A minibinder for the SusF N-terminal domain-containing protein of Segatella

The surface this binder covers is a patchwork of strands, loops and short helices, where polar side chains lie among aromatic and aliphatic ones. It belongs to the outer membrane protein SusF N-terminal domain-containing protein from Segatella, and the binder is a helical minibinder of 94 residues.

The target sequence, which may be one domain of the protein: MKKLSLYITLALAGLFMGACSDDYTDWTSPQSNAQEDAITFPDFKATAVKAFDLNNPGAQVKTFALNEAALPEGYKLANARIELTADGVANAKTTTVSTTLAGLADSATIQKVVSEAFGLRPIPRTLNAHVFVNAIKNGQAAYIDAGTVKVVATPKAPKIEIEYYLTGNINSWNNNDKTYAVKNSGADVYTDPVFNITLTAAQVAGQSKVEFKLTPKSKIGTNDWSECISAAKEDGKLATNNAGGNFSFDVVPGANSYKLSFNLLDQTWTCTALR

The starting binder: MALSPEEERRRVARKAVDAFLKLVDEMEEELPPTREHFNQMFRLEAIMQYAFPEYEDFFDYLEQKTIKGGGIDNVTAEFLKELREFLEDFRRKL

Co-folded model of the target and the binder:
């Protein structure tokens, strides 16, 4: 239930004055004038909130705080919005997002803004949030610029483990087999998300086509396929959480080896036959 | 003839709804809406919520469509069609 009893008291006082005298303004007519510039009150500014992580957010995340008491007497906040830009990006796109008066914004929208501007690496990223509010005093609306605050968010990234194992026809689909380790450089997996293995001609002998998935280290030996890295339908793309099909490549005459490369952040892969 | 307070509220409500329908017409001509049109929608909602708190279903509808839908990019032709139908029904009840 909205808190309508407070609004009723204030609205009747303001509305009665405007309605009874034909002196109500054209501010209810969207065609009479362009939107007036937002006004400012020096003591009424949005304040920054703590940095947050988008890995397991609720439906909404808090992006700013307001202090209604910092407005001149008689003002009551009605609604808010933010205009978001990526900090430090030349010609950054502006994204307009509605919020609650508590500064709560849709978390999926914030994730989209952050990831489109900065990518999915899970490190703190800064947005500038220009906060606008509408407030009511004596039944009249005021459009208020509450200033700009920094919003610091760490985007949700794909889960990447430190090691994977190739599980496929070359090891009889045995997800206990650790023979075919797929590793990055040894650096942090979000700094270097490229995992590689080279298979020799001997290792693929007996197959006309190699088919496989990548079993994450945490699932080796468990018979749990739910987090396997798999092939997406689009060539050169992969899917997490076993959402795709088998990776595959043809065994070709004259190849001495096959280099497989998987970028688990960009979700791409390649297979190169080497002589 | 002088209008009672309730008759005067209904007269103002009708004017507010007509202004809202005009705003819908303007937004239909320019999608996505301008930031100015988007704020005018919320300014009008704030005034109507003050004037007519008994119409909370209307304000809950707007909040659900705009805040939970992620803002200005969700003001689509389909949203505006739904909003117009709601406003016209609301006007008939006044």
């Amino acid at each position: 239930m909205k808190k309508l009893s407070l609004y009723i008291t204030l609205a009747l006082a303001g509305l009665f004055m405007g309605a009874c005298s034909d002196d109500y303004t054209d501010w209810t007519s969207p065609q009479s004038n362009a939107q007036e510039d937002a006004i400012t009150f020096p003591d009424f500014k949005a304040t920054a909130v703590k940095a947050f992580d988008l890995n397991n957010p609720g439906a909404q995340v808090k992006t700013f705080a307001l202090n209604e008491a910092a407005l001149p007497e008689g003002y009551k906040l009605a609604n808010a919005r933010i205009e978001l830009t990526a900090d430090g990006v030349a010609n950054a796109k502006t994204t307009t997002v509605s919020t609650t008066l508590a500064g709560l914004a849709d978390s999926a929208t914030i994730q989209k803004v952050v990831s489109e501007a900065f990518g999915l690496r899970p490190i703190p990223r800064t947005l500038n949030a220009h906060v606008f509010v509408n407030a009511i005093k004596n039944g009249q609306a005021a459009y208020i610029d509450a200033g700009t605050v920094k919003v610091v968010a760490t985007p949700k990234a794909p889960k990447i483990e430190i090691e994977y194992y190739l599980t496929g026809n070359i090891n009889s689909w045995n997800n206990n087999d650790k023979t075919y380790a797929v590793k990055n450089s040894g650096a942090d997996v979000y700094t270097d998300p490229v995992f590689n293995i080279t298979l020799t001609a001997a290792q693929v002998a007996g197959q006309s086509k190699v088919e496989f998935k990548l079993t994450p280290k945490s699932k080796i030996g468990t018979n749990d396929w739910s987090e396997c890295i798999s092939a997406a339908k689009e060539d050169g793309k992969l899917a997490t959480n076993n959402a795709g099909g088998n990776f595959s490549f043809d065994v070709v005459p004259g190849a001495n080896s096959y280099k497989l490369s998987f970028n688990l952040l960009d979700q791409t892969w390649t297979c190169t036959a080497l002589r | 003839m002088a209008l009672s307070p309730e008759e005067e509220r209904r007269r103002v409500a009708r004017k507010a709804v007509d202004a809202f329908l005009k705003l819908v017409d303007e937004m239909e001509e320019e999608l996505p809406p301008t930031r100015e049109h988007f704020n005018q929608m919320f300014r009008l909602e704030a005034i109507m919520q003050y004037a007519f708190p008994e119409y909370e279903d209307f304000f809950d509808y707007l909040e659900q469509k705009t805040i939970k839908g992620g803002g200005i990019d969700n003001v689509t032709a389909e949203f505006l069609k739904e909003l117009r139908e709601f406003l016209e029904d609301f006007r008939r009840k006044l």

All structures and outcomes here come from computation, not from experiment. Each step applies a few edits to the parent, meaning the best design so far. Edited residues always belong to the binder, and because edits arrive together, their individual effects can only be inferred.

Step 1 puts proline in place of Phe42 and valine in place of Asp60. Phe42, on helix 2, rests against the target's Asn79 and hydrogen bonds to it through the backbone, while Asp60 has no lasting contact. The variant ranks lower. Proline keeps the hydrogen bond but loses the packing, and the binder shifts, probably because proline offers less surface and strains a helix.

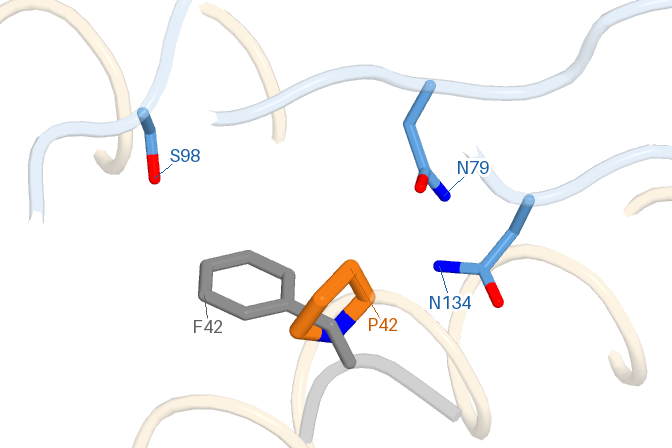
Proline (orange) in place of Phe42 (gray), with the target's Asn79, Ser98 and Asn134 in blue. These views use one predicted model apiece and draw its polar contacts as dashes; the text follows the consensus of the predictions, so the two can differ.

Step 2 tries arginine in place of Glu8, tyrosine in place of Arg43 and aspartate in place of Tyr50. Glu8 is uninvolved, Arg43 hydrogen bonds to the backbone of target Ala141, and Tyr50 lies against target Lys76 and Ile136. These edits are predicted to impair binding severely. No reliable pose emerges, though a charged aspartate would plausibly suit that isoleucine poorly.

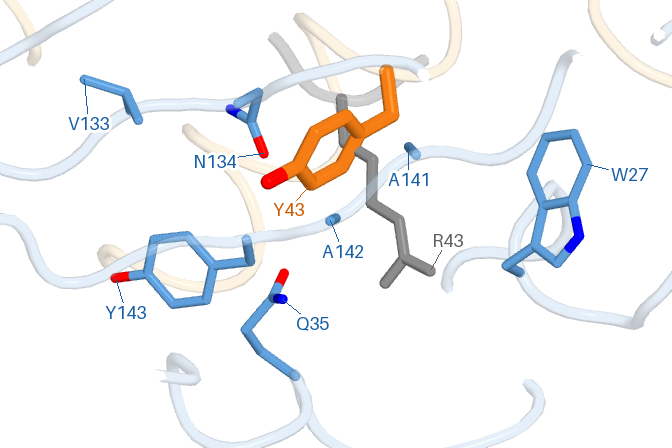
Tyrosine in place of Arg43, laid onto the parent's pose near target Trp27, Ala141 and Tyr143.

Step 3 brings lysine in place of Glu26, leucine in place of Ile47 and glutamate in place of Phe59. Glu26 hydrogen bonds to target Gln31, Ile47 sits against target Trp27 and Ala141, and Phe59 has no steady partner. The ranking hardly moves, so the parent stays. In a shifted pose, the bond to Gln31 is gone, leucine meets target Tyr24 and Ala141, and binder Glu45 bonds to target Asn79. Gains and losses may cancel.

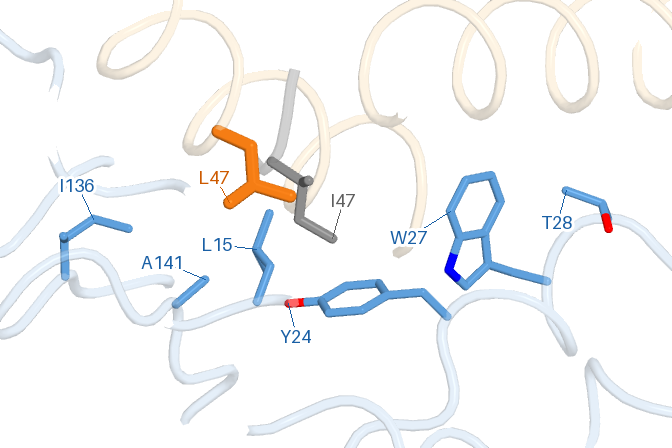
Leucine in place of Ile47, among target Tyr24, Trp27 and Ala141.

Step 4 has glutamine in place of Ala46, leucine in place of Pro53 and asparagine in place of Phe59. Only Ala46, on helix 2, reaches the target, grazing its Ala78, Asn79 and Ile136. The combination is computed to be strongly unfavorable. The binder finds no dependable placement, perhaps because glutamine needs too much room or the other edits disturb the fold.

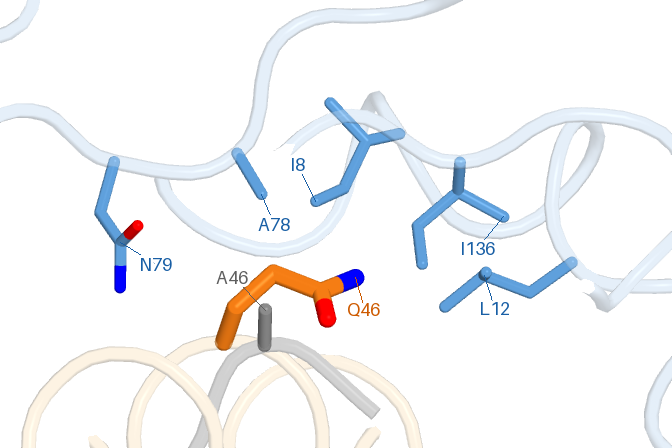
Glutamine in place of Ala46, with target Ala78, Asn79 and Ile136.

Step 5 uses isoleucine in place of Val12, aspartate in place of Glu26 and valine in place of Ala46. Val12 has no steady contact, Glu26 bonds to target Gln31, and Ala46 skims the strands around target Asn79. This design ranks far lower. Its pose is uncertain, but enlarging Ala46 is again a suspect.

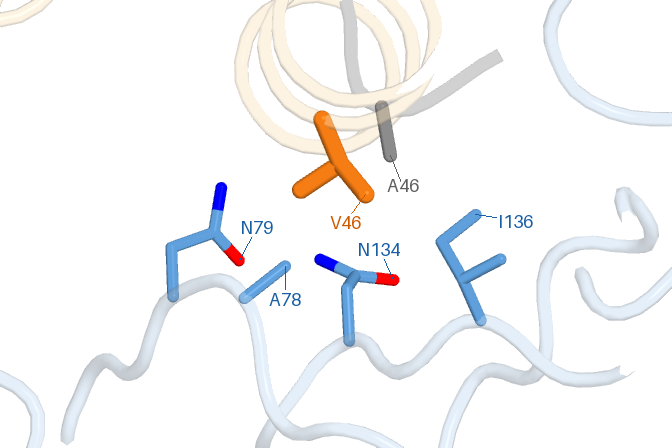
Valine in place of Ala46, beside target Ala78, Asn79, Asn134 and Ile136.

Step 6 sets glutamate in place of Ala46, methionine in place of Tyr50 and tyrosine in place of Phe52. Ala46 and Tyr50 both border target Ile136, while Phe52 sits uninvolved in a loop. The edits are predicted to impair binding greatly. There is no trustworthy pose to inspect, although a charge in alanine's small space could be costly.

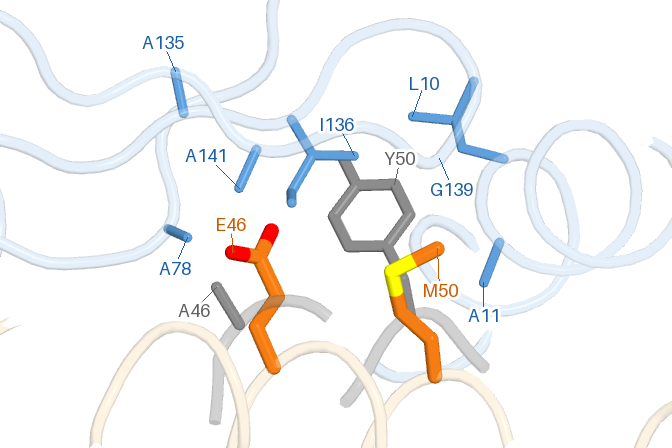
Methionine in place of Tyr50 and glutamate in place of Ala46, laid onto the parent's pose near target Ala78, Ile136 and Gly139.

Step 7 puts lysine in place of Glu29, glutamine in place of Ile72 and glutamine in place of Phe86. Of these, only the loop residue Ile72 touches the target, at Thr96. The variant ranks higher and becomes the parent. Gln72 hydrogen bonds to that threonine, whose hydroxyl may prefer a polar neighbor. Elsewhere, binder Arg43 gains a salt bridge to target Glu36, and binder Tyr50 bonds to the backbone of target Gly139.

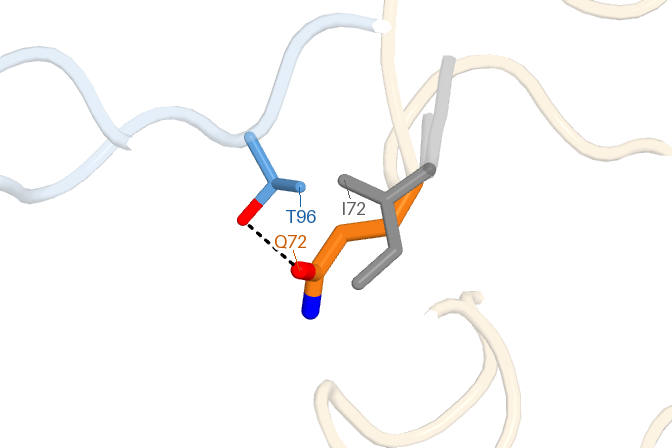
Glutamine in place of Ile72, next to target Thr96.

Step 8 tries aspartate in place of Glu26, valine in place of Ile47 and glycine in place of Gln72. Glu26 now lacks a steady partner, Ile47 leans on target Trp27 and Ala141, and Gln72 bonds to target Thr96. Predicted binding is about the same, and the parent is kept. The binder shifts, valine finds target Leu12, and glycine pairs with Thr96 backbone to backbone, which may replace the side-chain bond.

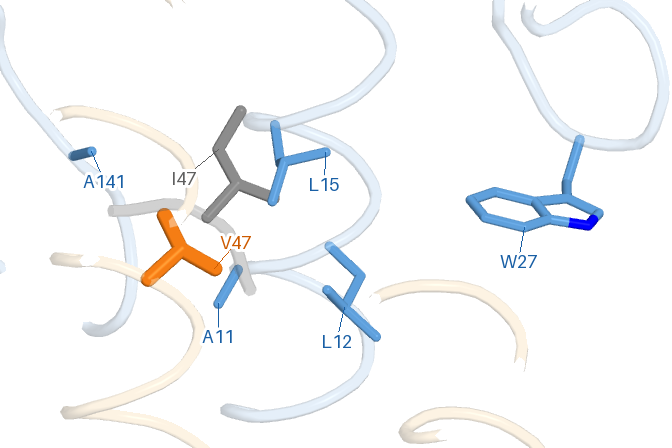
Valine in place of Ile47, with target Leu12, Trp27 and Ala141.

Step 9 brings valine in place of Tyr50, histidine in place of Ala51 and glutamine in place of Asn74. Only Tyr50 is engaged, covering target Ala11, Ile136 and Gly139 and bonding to the glycine's backbone. The set is computed to be unfavorable. Valine keeps similar packing but cannot make that bond, His51 brushes target Gly14, and Gln74 bonds to target Thr109. Losing the polar ring may outweigh these additions.

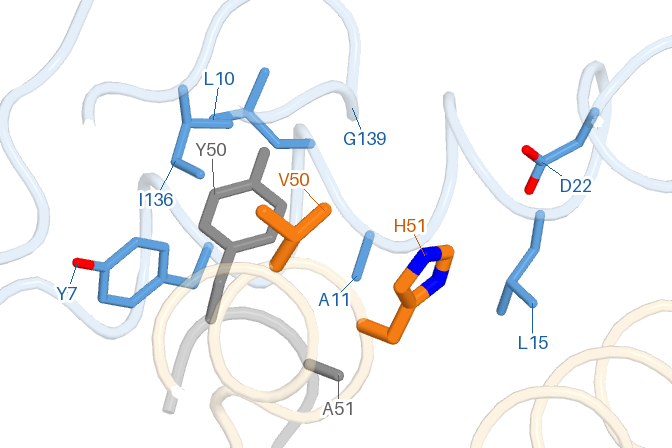
Valine in place of Tyr50 and histidine in place of Ala51, near target Leu10, Ile136 and Gly139.

Step 10 has tyrosine in place of Phe20, asparagine in place of Thr66 and valine in place of Ile67. Phe20 makes no lasting contact, while on helix 3 Thr66 grazes target Ser98 and Ile67 rests on target Thr99. The edits are predicted to improve binding and are carried forward. Val67 nestles among target Gln60, Thr99, Thr100, Ala105 and Asp106, as binder Glu63 reaches Thr100 and binder Gln64 bonds to Gln60. The smaller side chain may let the helix settle closer.

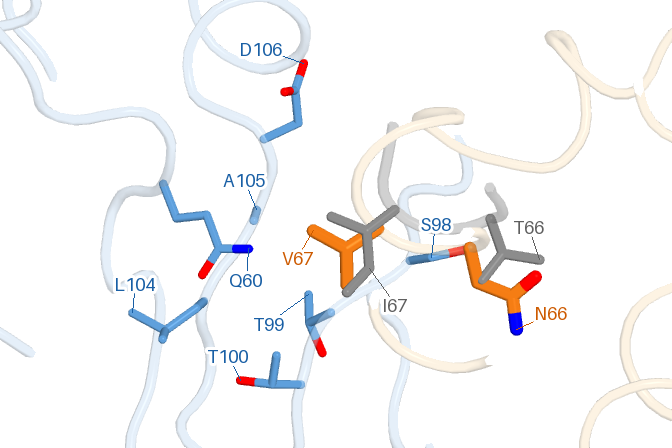
Valine in place of Ile67 and asparagine in place of Thr66, with target Gln60, Ser98, Thr99 and Thr100.

Step 11 uses histidine in place of Tyr50, which lies on target Ile136 and Gly139, and methionine in place of the unengaged Lys65. This pair is computed to be favorable, giving a new parent. Histidine stays on Ile136, binder Asn39 gains a hydrogen bond to target Gln35, and binder Arg43 loses its salt bridge. A compact polar ring may fit well here, but the contacts do not clearly explain the gain.

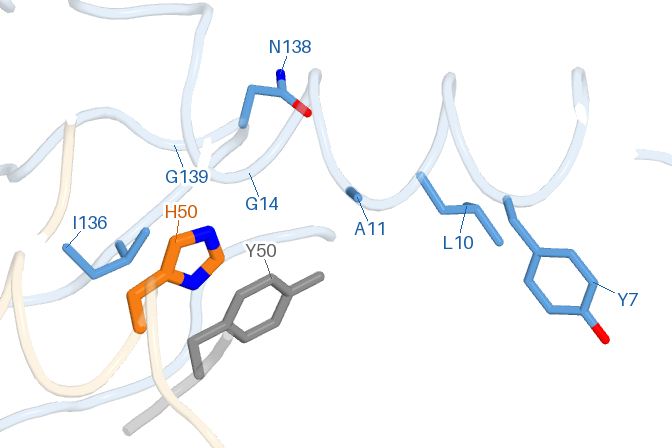
Histidine in place of Tyr50, beside target Ile136, Asn138 and Gly139.

Step 12 sets valine in place of Leu23, valine in place of Leu44 and leucine in place of Ile47. Leu23 touches target Pro30, the other two share target Trp27, and Ile47 also meets target Ala141. The design ranks about level with the parent, which stays. Both valines lose their old contacts as the pose shifts, while Leu47 gathers target Ile8, Leu12, Ile136 and Ala141, possibly in compensation.

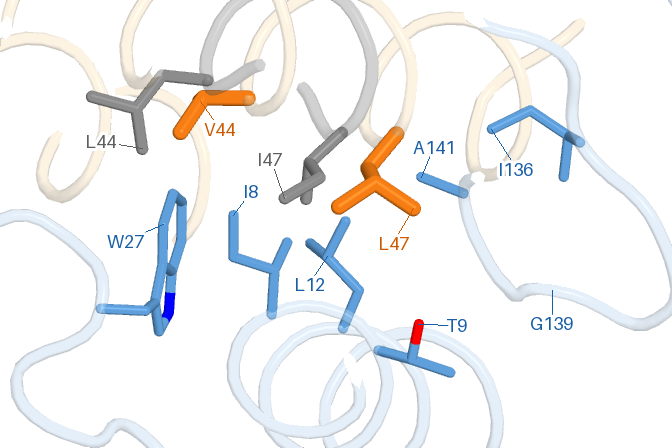
Leucine in place of Ile47 and valine in place of Leu44, among target Ile8, Leu12, Trp27 and Ala141.

Step 13 puts tryptophan in place of Ile47, glutamine in place of Glu63 and tyrosine in place of Gly70. Ile47 contacts target Trp27 and Ala141, Glu63 touches target Thr100 and bonds to the backbone of target Leu101, and Gly70 pairs with the backbone of target Ser98. The result ranks lower. Trp47 bonds to target Gly139 and Tyr70 lies on Ser98, but the old hydrogen bonds vanish and helix 1 loses contacts. Added bulk probably pushes the binder out of register.

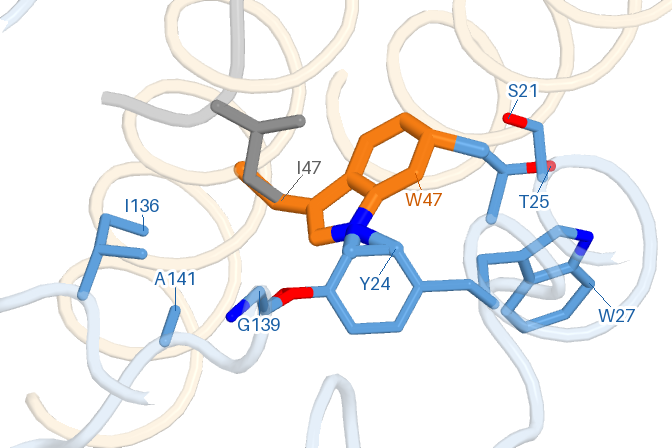
Tryptophan in place of Ile47, with target Trp27, Gly139 and Ala141.

Step 14 tries proline in place of Phe42, valine in place of Ala46 and methionine in place of Glu63. Phe42 now spans target Asn79, Arg81 and Ser98, Ala46 skims the nearby strands, and Glu63 holds target Thr100 and Leu101. The edits are predicted to impair binding. Valine fits against target Ala78, Asn134 and Ile136, though in a shifted pose. Proline loses much of the ring's packing and methionine drops the bond to Leu101, so all three may contribute.

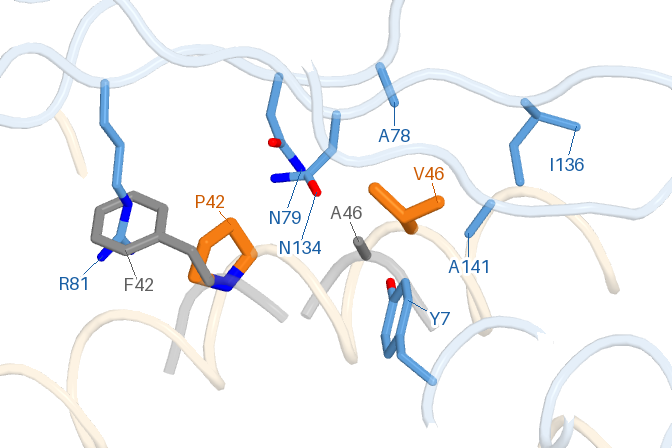
Proline in place of Phe42 and valine in place of Ala46, near target Asn79, Arg81 and Asn134.

Step 15 brings lysine in place of Phe38, lysine in place of His50 and tyrosine in place of Gln64. Phe38 covers target Arg81 and Thr96, His50 rests on target Ile136, and Gln64 bonds to target Gln60. Together they are computed to be highly unfavorable. The binder shifts, Lys50 still reaches Ile136, and Tyr64 finds no partner. Lys38 only grazes the target, plausibly because its positive charge suits Arg81 less well than an aromatic face does.

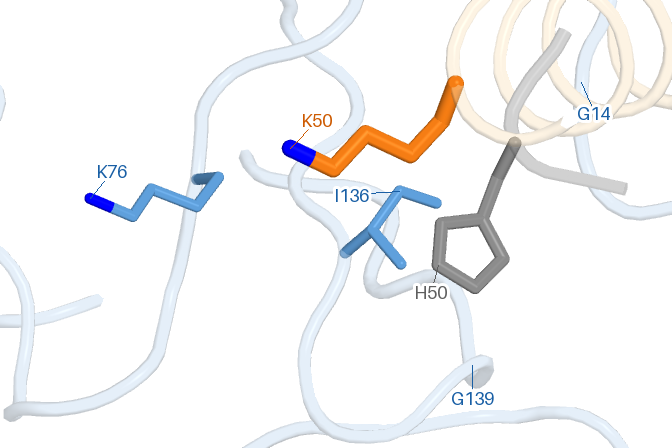
Lysine in place of His50, with target Lys76, Ile136 and Gly139.

Step 16 has serine in place of Lys22, valine in place of Leu23 and histidine in place of Ala46. Lys22 and Leu23, on helix 1, lean on target Pro30, while Ala46 lightly meets target Ala78, Asn79, Asn134 and Ile136. The variant ranks far lower. Histidine hydrogen bonds to Asn79 and Asn134, but in a different pose where neither helix 1 position holds Pro30. The ring may be too large for the original arrangement.

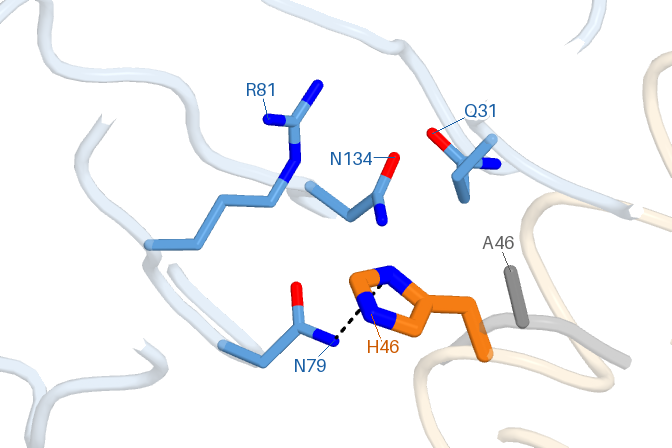
Histidine in place of Ala46, with the parent laid onto the variant's pose near target Gln31, Asn79 and Asn134.

Step 17 uses proline in place of Gln40, leucine in place of Ile47 and lysine in place of Gly71. Gln40 brushes target Asp26 and Trp27, Ile47 sits on target Trp27 and Ala141, and Gly71 skirts the target strand from Thr96 to Ser98. This set is computed to be unfavorable. In a shifted pose, proline meets target Ser5, leucine keeps Ala141, and lysine lies on target Thr95, close to target Lys112. Since leucine is tolerated in earlier steps, helix strain and charge repulsion are likelier causes.

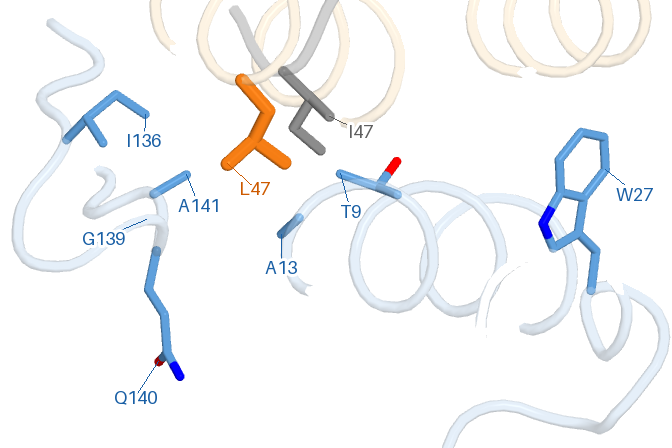
Leucine in place of Ile47, among target Trp27, Ile136, Gln140 and Ala141.

The best design is the parent made in step 11, which carries the edits of steps 7, 10 and 11. It ranks far higher than the start, and its interface is predicted with confidence.

Its sequence: MALSPEEERRRVARKAVDAYLKLVDEMEKELPPTREHFNQMFRLEAIMQHAFPEYEDFFDYLEQMNVKGGGQDNVTAEFLKELREQLEDFRRKL

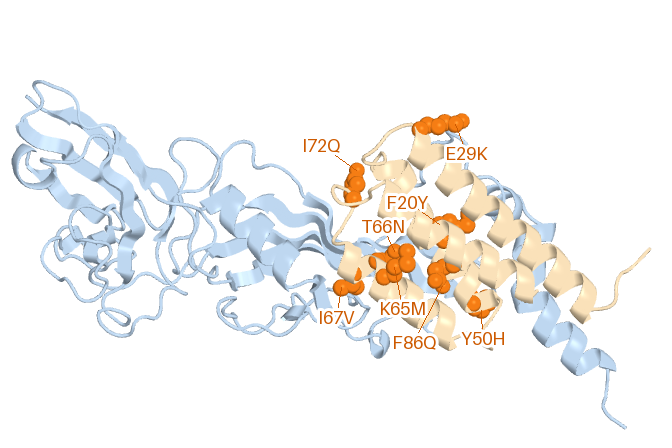
The final complex, with the target pale blue, the binder pale orange and side chains that differ from the start as orange spheres.

The predictions favor a binder whose helix 2 carries the center of the interface. That means aromatic rings at 38 and 42 against target Arg81, a hydrogen-bonding Asn39, a small alanine at 46, a medium aliphatic residue at 47 and a polar ring such as histidine at 50, beside target Ile136. Helix 1 adds packing on target Trp27, Thr28 and Pro30. On the other flank, the models favor a compact valine at 67, hydrogen bonds from Glu63 and Gln64, and a glycine-rich loop at 70 to 72 that bonds to target Ser98 and Thr96. Although no edit is tested alone, the predictions argue against enlarging Ala46, putting proline in helix 2, adding bulk at 47 and 70, charging position 50, or bringing lysine near the target's Arg81 and Lys112.